The target is a bacterial DUF2383 domain-containing protein. The site in question is a helical surface where aromatic and aliphatic side chains lie among glycines, alanines and a few polar residues.

Target sequence: MIATDPTIDICNELLRGEVSAVETYTQAIEAFDDNRVDLELERIRGNHQQNVYELQKLAAELGAEPSTGSGVWGGFVQALEGAATLFGESPALRILQAGESHGISQYENALANEDVTPEFKTLIRKTLLPHLSTHLIELQQRRDRVN

Starting minibinder, 81 residues: MSEEDEEELIESFVKAIVNLAKAAGFDIDEEELKEIFESVDFDDLLKGLKNFVKRLKWYFKDVENPEEFESPVDDLEELLS

Predicted structure:
Amino acid sequence: MIATDPTIDICNELLRGEVSAVETYTQAIEAFDDNRVDLELERIRGNHQQNVYELQKLAAELGAEPSTGSGVWGGFVQALEGAATLFGESPALRILQAGESHGISQYENALANEDVTPEFKTLIRKTLLPHLSTHLIELQQRRDRVN
Amino acid sequence: MSEEDEEELIESFVKAIVNLAKAAGFDIDEEELKEIFESVDFDDLLKGLKNFVKRLKWYFKDVENPEEFESPVDDLEELLS
């Protein structure tokens, strides 16, 4: 690989985070599979899957190979979520919220980064980041209902 | 084990996990994690944390720089013994 374009590195970092989110929500859905479909968590996972698709598309448009995994970050988050589901639904939801907050910070850092293209920033503001902001609220509302 | 011992262990678990998360690029609110651990029965907490360590060792086995994570994971495992 020739010298890495900072936009490509940022795109792939965000992509790894979104893949991690998909994996983590899958784990939570499976852990709470009480013979009931969890439409809320499945929808939220679907939003992260959509963000994965958008970031893969952007990476390809930039001439890069998109990241295919969640890396060390994903492994840690999956381990933590797996343990949290043993404590009950509320602790597991809190870990999911922490993941959403982390992703929001990553997107906000990208928006503040001068090396990120205006097109990428538009994608973040209009499509990617709004999903996570909404999820944070939805997860809190769900925690309030579980208690 | 005394309540003071359990509280000290919880604080140690939280700090170890927050530090390990930071090394993995994940920023966890220390007070939020402490609140979670305090809300769980201590025996269940130990069981969950042992599972956490086991999963961490599995996931980090194939990373490029496993030595970066081996010592913190071993330290956490020792706290649980």
């Amino acid at each position: 690989m020739i010298a890495t374009d900072p936009t490509i590195d940022i795109c792939n970092e965000l992509l790894r985070g979104e893949v991690s989110a998909v994996e983590t929500y899958t784990q939570a859905i499976e852990a709470f599979d009480d013979n009931r479909v969890d439409l809320e968590l499945e929808r939220i996972r679907g939003n992260h899957q959509q963000n994965v698709y958008e970031l893969q598309k952007l990476a390809a448009e930039l001439g890069a190979e998109p990241s295919t995994g969640s890396g060390v970050w994903g492994g840690f988050v999956q381990a933590l979520e797996g343990a949290a589901t043993l404590f009950g639904e509320s602790p597991a939801l809190r870990i999911l919220q922490a993941g959403e907050s982390h992703g929001i910070s990553q997107y906000e850092n990208a928006l503040a980064n001068e090396d990120v293209t205006p097109e990428f920033k538009t994608l973040i503001r209009k499509t990617l980041l709004p999903h996570l902001s909404t999820h944070l609220i939805e997860l809190q509302q769900r925690r309030d209902r579980v208690n | 084990m005394s309540e003071e011992d359990e509280e000290e262990l919880i604080e140690s678990f939280v700090k170890a996990i927050v530090n390990l998360a930071k090394a993995a690029g994940f920023d966890i609110d220390e007070e939020e994690l402490k609140e979670i651990f305090e809300s769980v029965d201590f025996d269940d907490l130990l069981k969950g944390l042992k599972n956490f360590v086991k999963r961490l060792k599995w996931y980090f086995k194939d990373v490029e720089n496993p030595e970066e994570f081996e010592s913190p994971v071993d330290d956490l495992e020792e706290l649980l013994s």

All the structures here, and every gain or loss in binding, come from computation rather than experiment.

In the starting model, the binder's L20, A21 and A24 on helix 1, F26 in the following loop, and F52, L56 and F60 on helix 3 gather around target F76. Binder F37, V40 and L45 cover target F87, while E32 and E35 on helix 2 form salt bridges with target R94. Each round mutates the parent sequence, meaning the best design so far, and is judged against it.

Round 1, E32R+I36N+R55V, scores below the parent sequence. Originally, binder E32 pairs with target R94, I36 rests on target P91 and R94, and R55 lies against target A79. The variant cannot be placed reliably, so its contacts are unknown. Charge repulsion near R94 or a lost hydrophobic contact could be responsible, but the mutations cannot be separated.

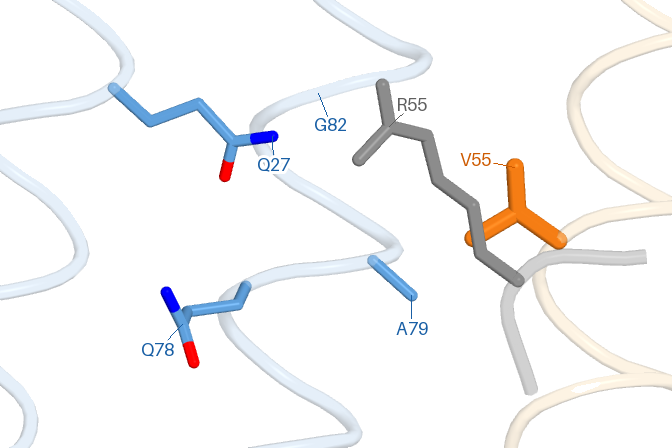
Binder R55V, with the old side chain in gray, the new one in orange, and target Q27, Q78, A79 and G82 in blue. These views use one predicted model apiece and draw its polar contacts as dashes; a bond that most other predictions lack is treated as absent in the text.

In round 2, F26L+V40I+F60M is predicted to be deleterious. The binder's F26 ring spans target W73, F76, V77, A98, G99 and H102, its V40 meets target F87, and its F60 touches target V72 and F76. No dependable complex emerges, though giving up two aromatic rings plausibly leaves this surface less well covered.

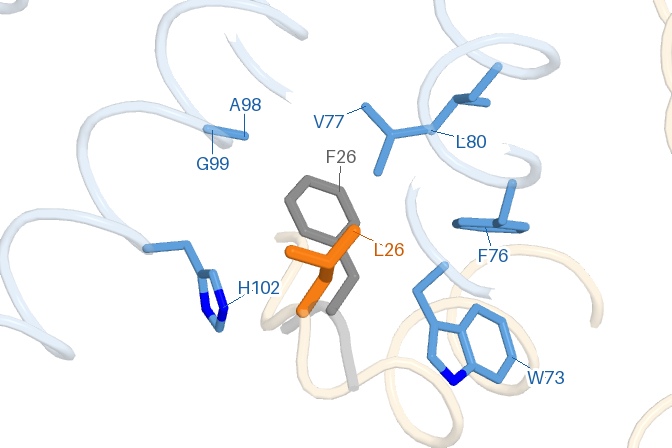
Binder F26L among target W73, F76, V77, A98, G99 and H102.

A24M, in round 3, is predicted to be neutral. The alanine on binder helix 1 touches only target F76, whereas methionine also reaches V72 and W73. There appears to be room for a larger side chain, but the added contacts bring no evident advantage, and alanine stays.

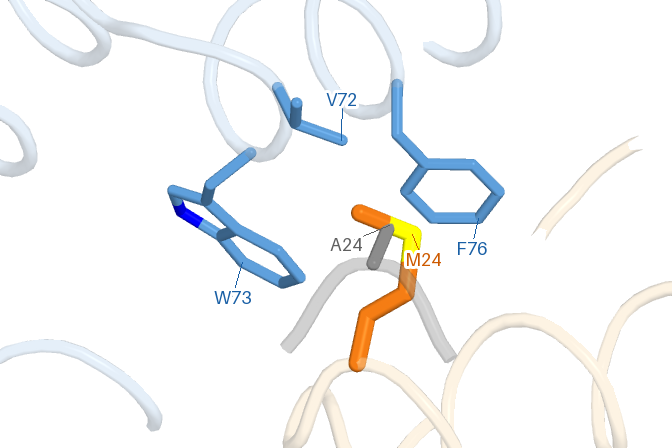
Binder A24M beside target V72, W73 and F76.

Round 4 tries I36Y, which is predicted to diminish binding. The isoleucine on binder helix 2 sits against target P91 and R94. The tyrosine variant has no trustworthy placement, so it is only an inference that a long, rigid ring fits poorly where a compact branched side chain sat.

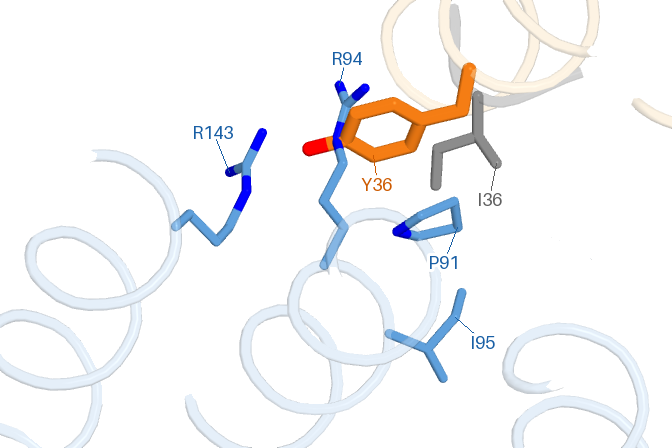
Binder I36Y, laid onto the earlier design's pose, near target P91, R94, I95 and R143.

F52Y follows in round 5 and is predicted to be harmful. From binder helix 3, the phenylalanine contacts target F76, A79 and L80, all nonpolar. The variant's binding mode is unresolved, but the only addition is a hydroxyl, which would probably be costly to bury without a hydrogen-bonding partner.

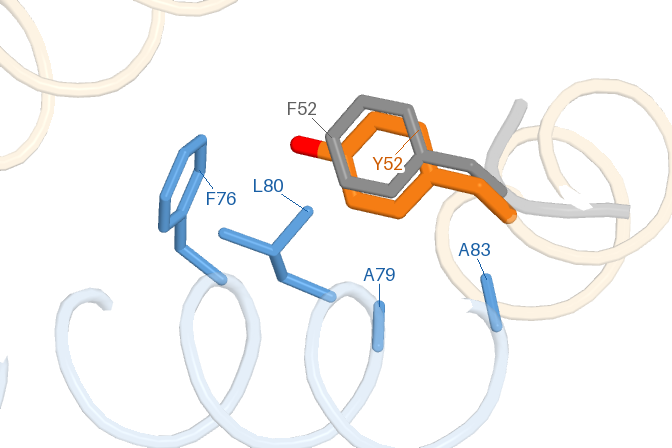
Binder F52Y with target F76, A79, L80 and A83.

With L45K, round 6 scores below the parent sequence. The leucine on binder helix 3 leans on target F87, and the model offers no reliable position for the lysine. A charged group is presumably a poor substitute in the hydrophobic cluster around that ring.

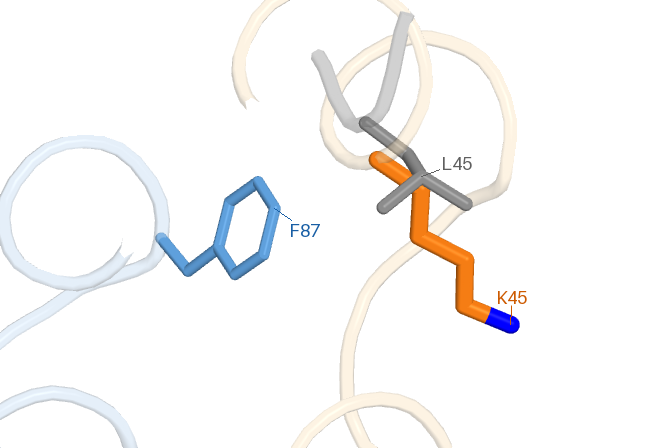
Binder L45K next to target F87.

Round 7 combines F26L+E35M+Y59F and is predicted to be damaging. It replaces the binder's broadly engaged F26 ring, removes the E35 charge that pairs with target R94, and takes the hydroxyl from Y59, which lies over target G75, Q78 and A79. The new contacts are uncertain. F26L has now appeared in two unfavorable combinations, which casts suspicion on it without isolating its effect.

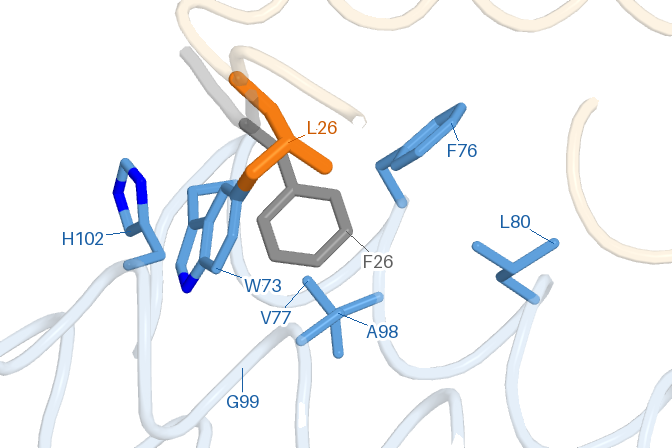
Binder F26L, shown with target W73, F76, V77, L80 and H102.

In round 8, E32L is predicted to boost binding greatly. The glutamate on binder helix 2 gives up its salt bridge with target R94, and leucine packs against that same residue. Elsewhere, binder I17 gains contact with target F76, and binder I36 with target I95. An arginine offers a nonpolar stalk as well as a charge, and exposed salt bridges are often worth little, so leucine may make better use of R94 while binder E35 still pairs with its tip. E32L enters the parent sequence.

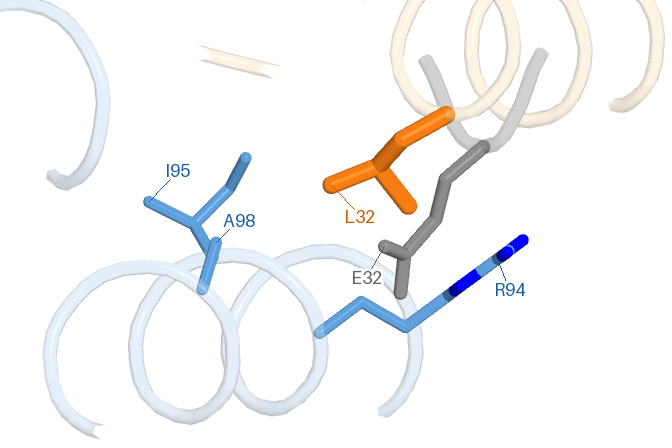
Binder E32L alongside target R94, I95 and A98.

F26Y, in round 9, is predicted to be tolerated, with no clear gain. Tyrosine in the binder loop keeps the contacts with target W73, F76 and H102 but drops those with V77, A98 and G99. The retained aromatic contacts may be the ones that matter most. The parent sequence keeps phenylalanine.

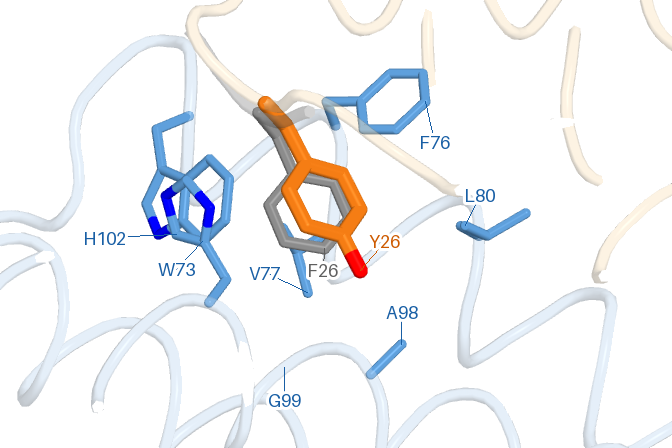
Binder F26Y amid target W73, F76, V77, A98, G99 and H102.

Round 10, I17F+F26K+I36M, scores far below the parent sequence. Beforehand, binder I17 touches target F76, F26 lies among the target's aromatic residues, and I36 meets target P91, R94 and I95. Afterward there is no credible docked arrangement. Burying a lysine and crowding F76 are both reasonable explanations, and the methionine may contribute too.

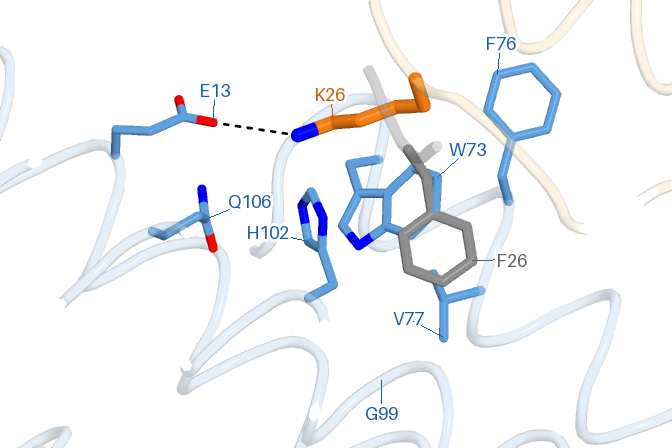
Binder F26K with target E13, W73, F76, H102 and Q106.

Round 11 makes A21G, which is predicted to be beneficial. The alanine on binder helix 1 presses on target F76, while glycine only grazes it. The contacts do not explain the gain, particularly as glycine usually destabilizes a helix, though removing the methyl might let neighboring side chains settle around F76. A21G is carried forward.

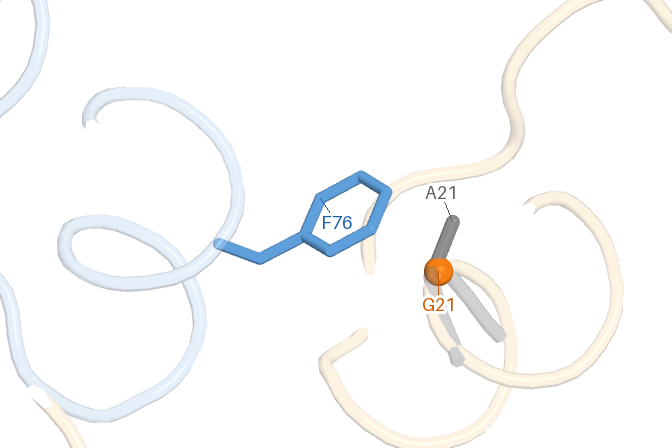
Binder A21G beside target F76.

F37M+L45I+Y59K, in round 12, is predicted to be harmful. Binder F37 and L45 both lie against target F87, whereas M37 makes no persistent contact and I45 hardly reaches the ring. Binder K59 keeps target G75 and Q78 and hydrogen-bonds to the latter, but loses A79. New contacts from binder I36 to target F87 and binder F52 to target A83 do not make up the difference. Thinner packing around F87 is a plausible cause, though not an isolated one.

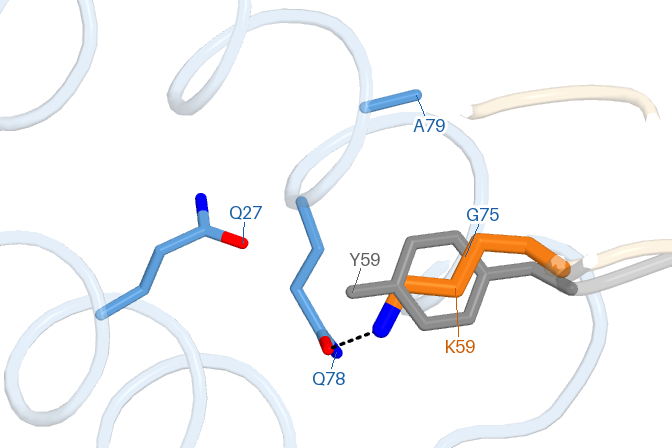
Binder Y59K near target Q27, G75, Q78 and A79.

Round 13 tests F26Y with G21 now in place, and it scores about level with the parent sequence. The binder's tyrosine retains target W73, F76, V77 and H102, trading the packing on A98 and G99 for a hydrogen bond to the G99 backbone. Binder I28 also reaches target L80. The bond may just repay the cost of taking the hydroxyl out of water, and the mutation is not kept.

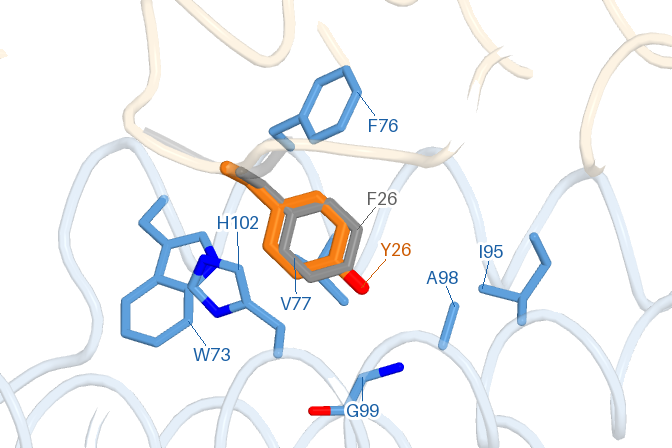
Binder F26Y with target W73, F76, V77, G99 and H102.

In round 14, L32V+E35R+L49P is predicted to be severely damaging. Binder L32 and E35 both engage target R94 in the parent sequence, while L49 only brushes target F87. The variant cannot be positioned with confidence. Valine shortens the reach toward R94, arginine brings a like charge near it, and proline could disrupt binder helix 3, so any of them might be at fault.

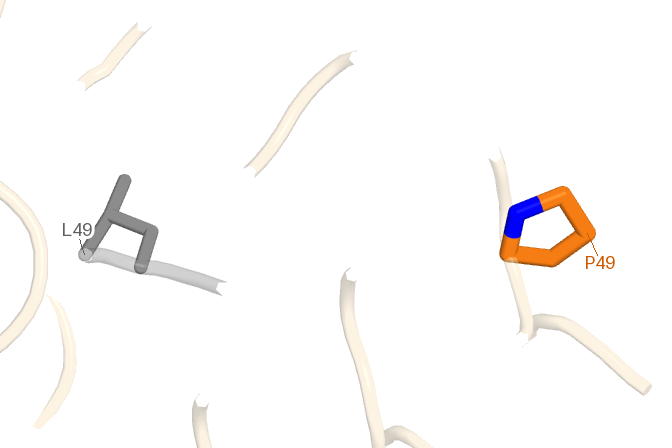
Binder L49P, laid onto the earlier design's pose, with no target residue close enough to be drawn.

Round 15 brings V14S+A24V+N51Y, predicted to be advantageous. On binder helix 3, N51 touches only target L86, whereas tyrosine extends over G82 and A83 as well, small residues that leave room for a flat ring. Binder V24 adds target W73 to the alanine's contacts with V72 and F76, and position 14 has no lasting target contact either way.

Elsewhere, the binder's G25 backbone gains a hydrogen bond to target H102, and its I36 meets target F87. Binder F26, R55 and F60 lose target A98, G82 and F76, respectively. N51Y is a tempting explanation, since A24M reached the same residues as V24 to no effect, but the credit belongs to the set. All three mutations are kept.

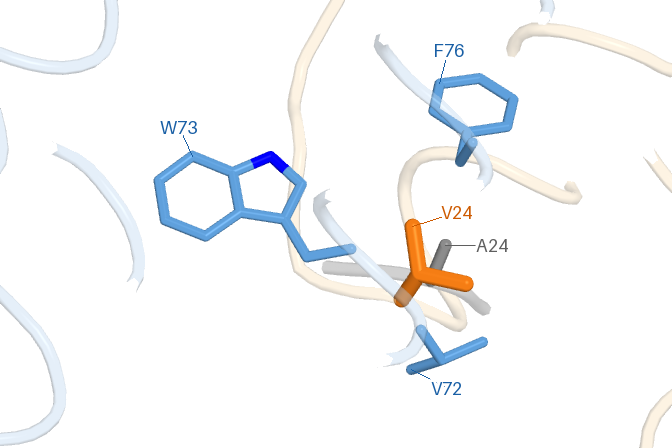
Binder A24V against target V72, W73 and F76.

L20G+L32F+Y59W, in round 16, is predicted to diminish binding sharply. Glycine nearly abolishes binder L20's contact with target F76, and binder I17 loses that ring too. Binder F32 keeps target R94 and adds A98. Binder W59 lies on target V72 and G75, giving up the tyrosine's packing on Q78 and A79 and its hydrogen bond to Q78, which now bonds to binder R55. Uncovering F76 and placing consecutive glycines in helix 1 may be the problem, although the larger rings cannot be excluded.

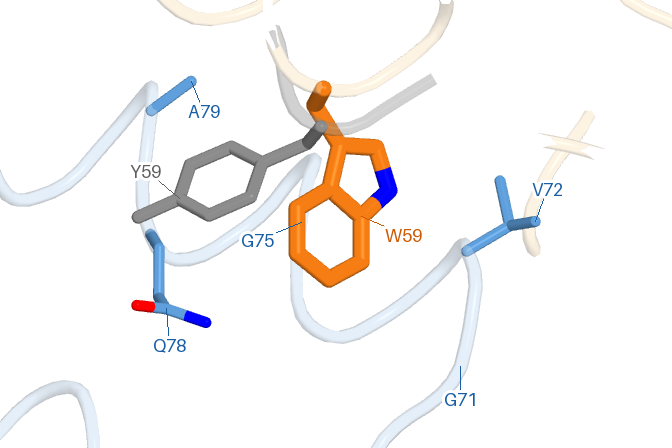
Binder Y59W with target G71, V72, G75, Q78 and A79.

Round 17, I17V+F26Y+R55M, scores above the parent sequence. Binder V17 still touches target F76, and M55 still touches target A79. Binder Y26 keeps target W73, F76, V77 and H102, and hydrogen-bonds to the G99 backbone instead of packing there. Binder I28, F52 and F60 pick up target L80, A83 and F76, respectively, while the bond from binder G25 to target H102 disappears.

Since F26Y alone was neutral in earlier backgrounds, the gain may come from the smaller valine, from an uncharged side chain over A79, or from the combination. All three join the parent sequence.

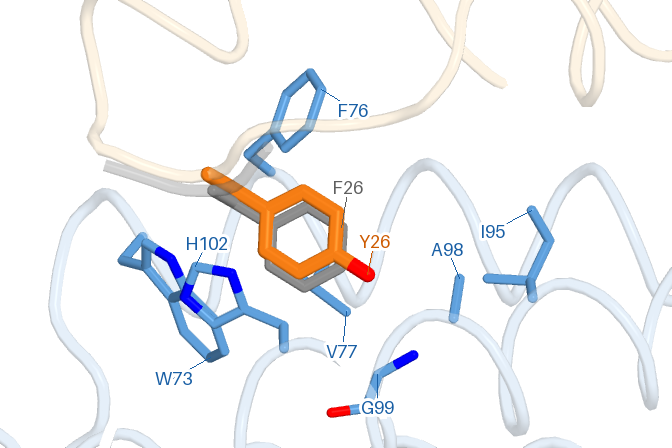
Binder F26Y surrounded by target W73, F76, V77, I95, G99 and H102.

In round 18, V17F is predicted to be strongly deleterious. The phenylalanine on binder helix 1 keeps valine's contact with target F76 and adds L80. Binder Y26 also meets L80, and binder Y59 hydrogen-bonds to target Q78. However, Y26 loses target H102 and its bond to the G99 backbone, and binder V24 loses target W73. The extra bulk seems to gain local contact by displacing the end of helix 1 and its loop, and valine stays.

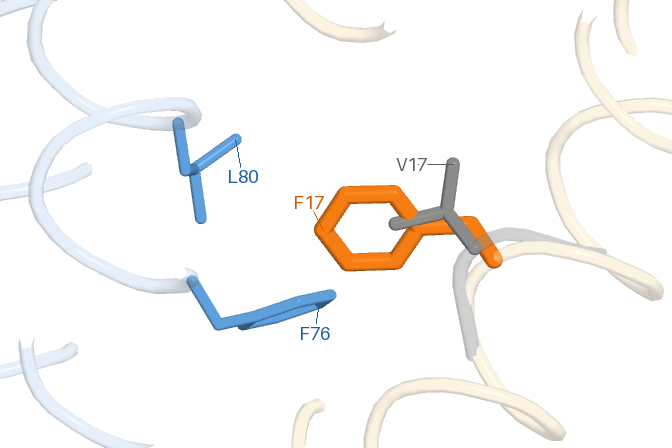
Binder V17F near target F76 and L80.

The best design overall is the one from round 17, carrying V14S+I17V+A21G+A24V+F26Y+E32L+N51Y+R55M. It scores far above the starting design, and its interface is predicted with confidence.

Final sequence: MSEEDEEELIESFSKAVVNLGKAVGYDIDEELLKEIFESVDFDDLLKGLKYFVKMLKWYFKDVENPEEFESPVDDLEELLS

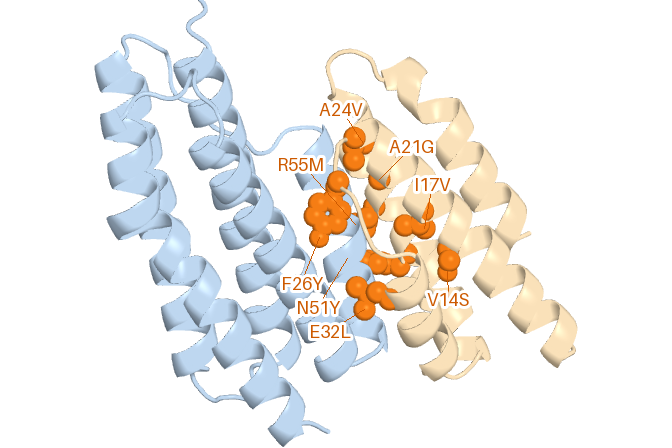
The whole final complex, with the target in pale blue, the binder in pale orange, and side chains that differ from the start as orange spheres.

The predictions favor a closely fitted hydrophobic surround for target F76, supplied by binder V17, L20, V24, Y26, F52, L56 and F60. Size matters here: binder position 17 suits a modest aliphatic residue, 21 does better with glycine than alanine, and 24 accepts something larger. Position 26 takes either phenylalanine or tyrosine against target W73 and H102, whereas 52, in nonpolar surroundings, prefers phenylalanine.

At target R94, the favored arrangement is leucine at binder position 32, the clearest single gain, with E35 retaining the salt bridge and I36 alongside. Target F87 stays covered by the binder's hydrophobic I36, F37, V40 and L45. Along binder helix 3, the best design lays Y51, M55 and Y59 over the target stretch from G75 to L86, although their separate contributions are untested.

The predictions argue against aromatic bulk at binder positions 17 and 36, a hydroxyl at 52, and lysine at 45. Less directly, because the evidence comes from combinations, they also discourage losing the ring at 26, stripping the side chain from 20, reversing the charge at 35, or putting proline in helix 3. Additional contacts alone do not ensure better predicted binding, and what this surface appears to reward is nonpolar packing that fits without displacing its neighbors.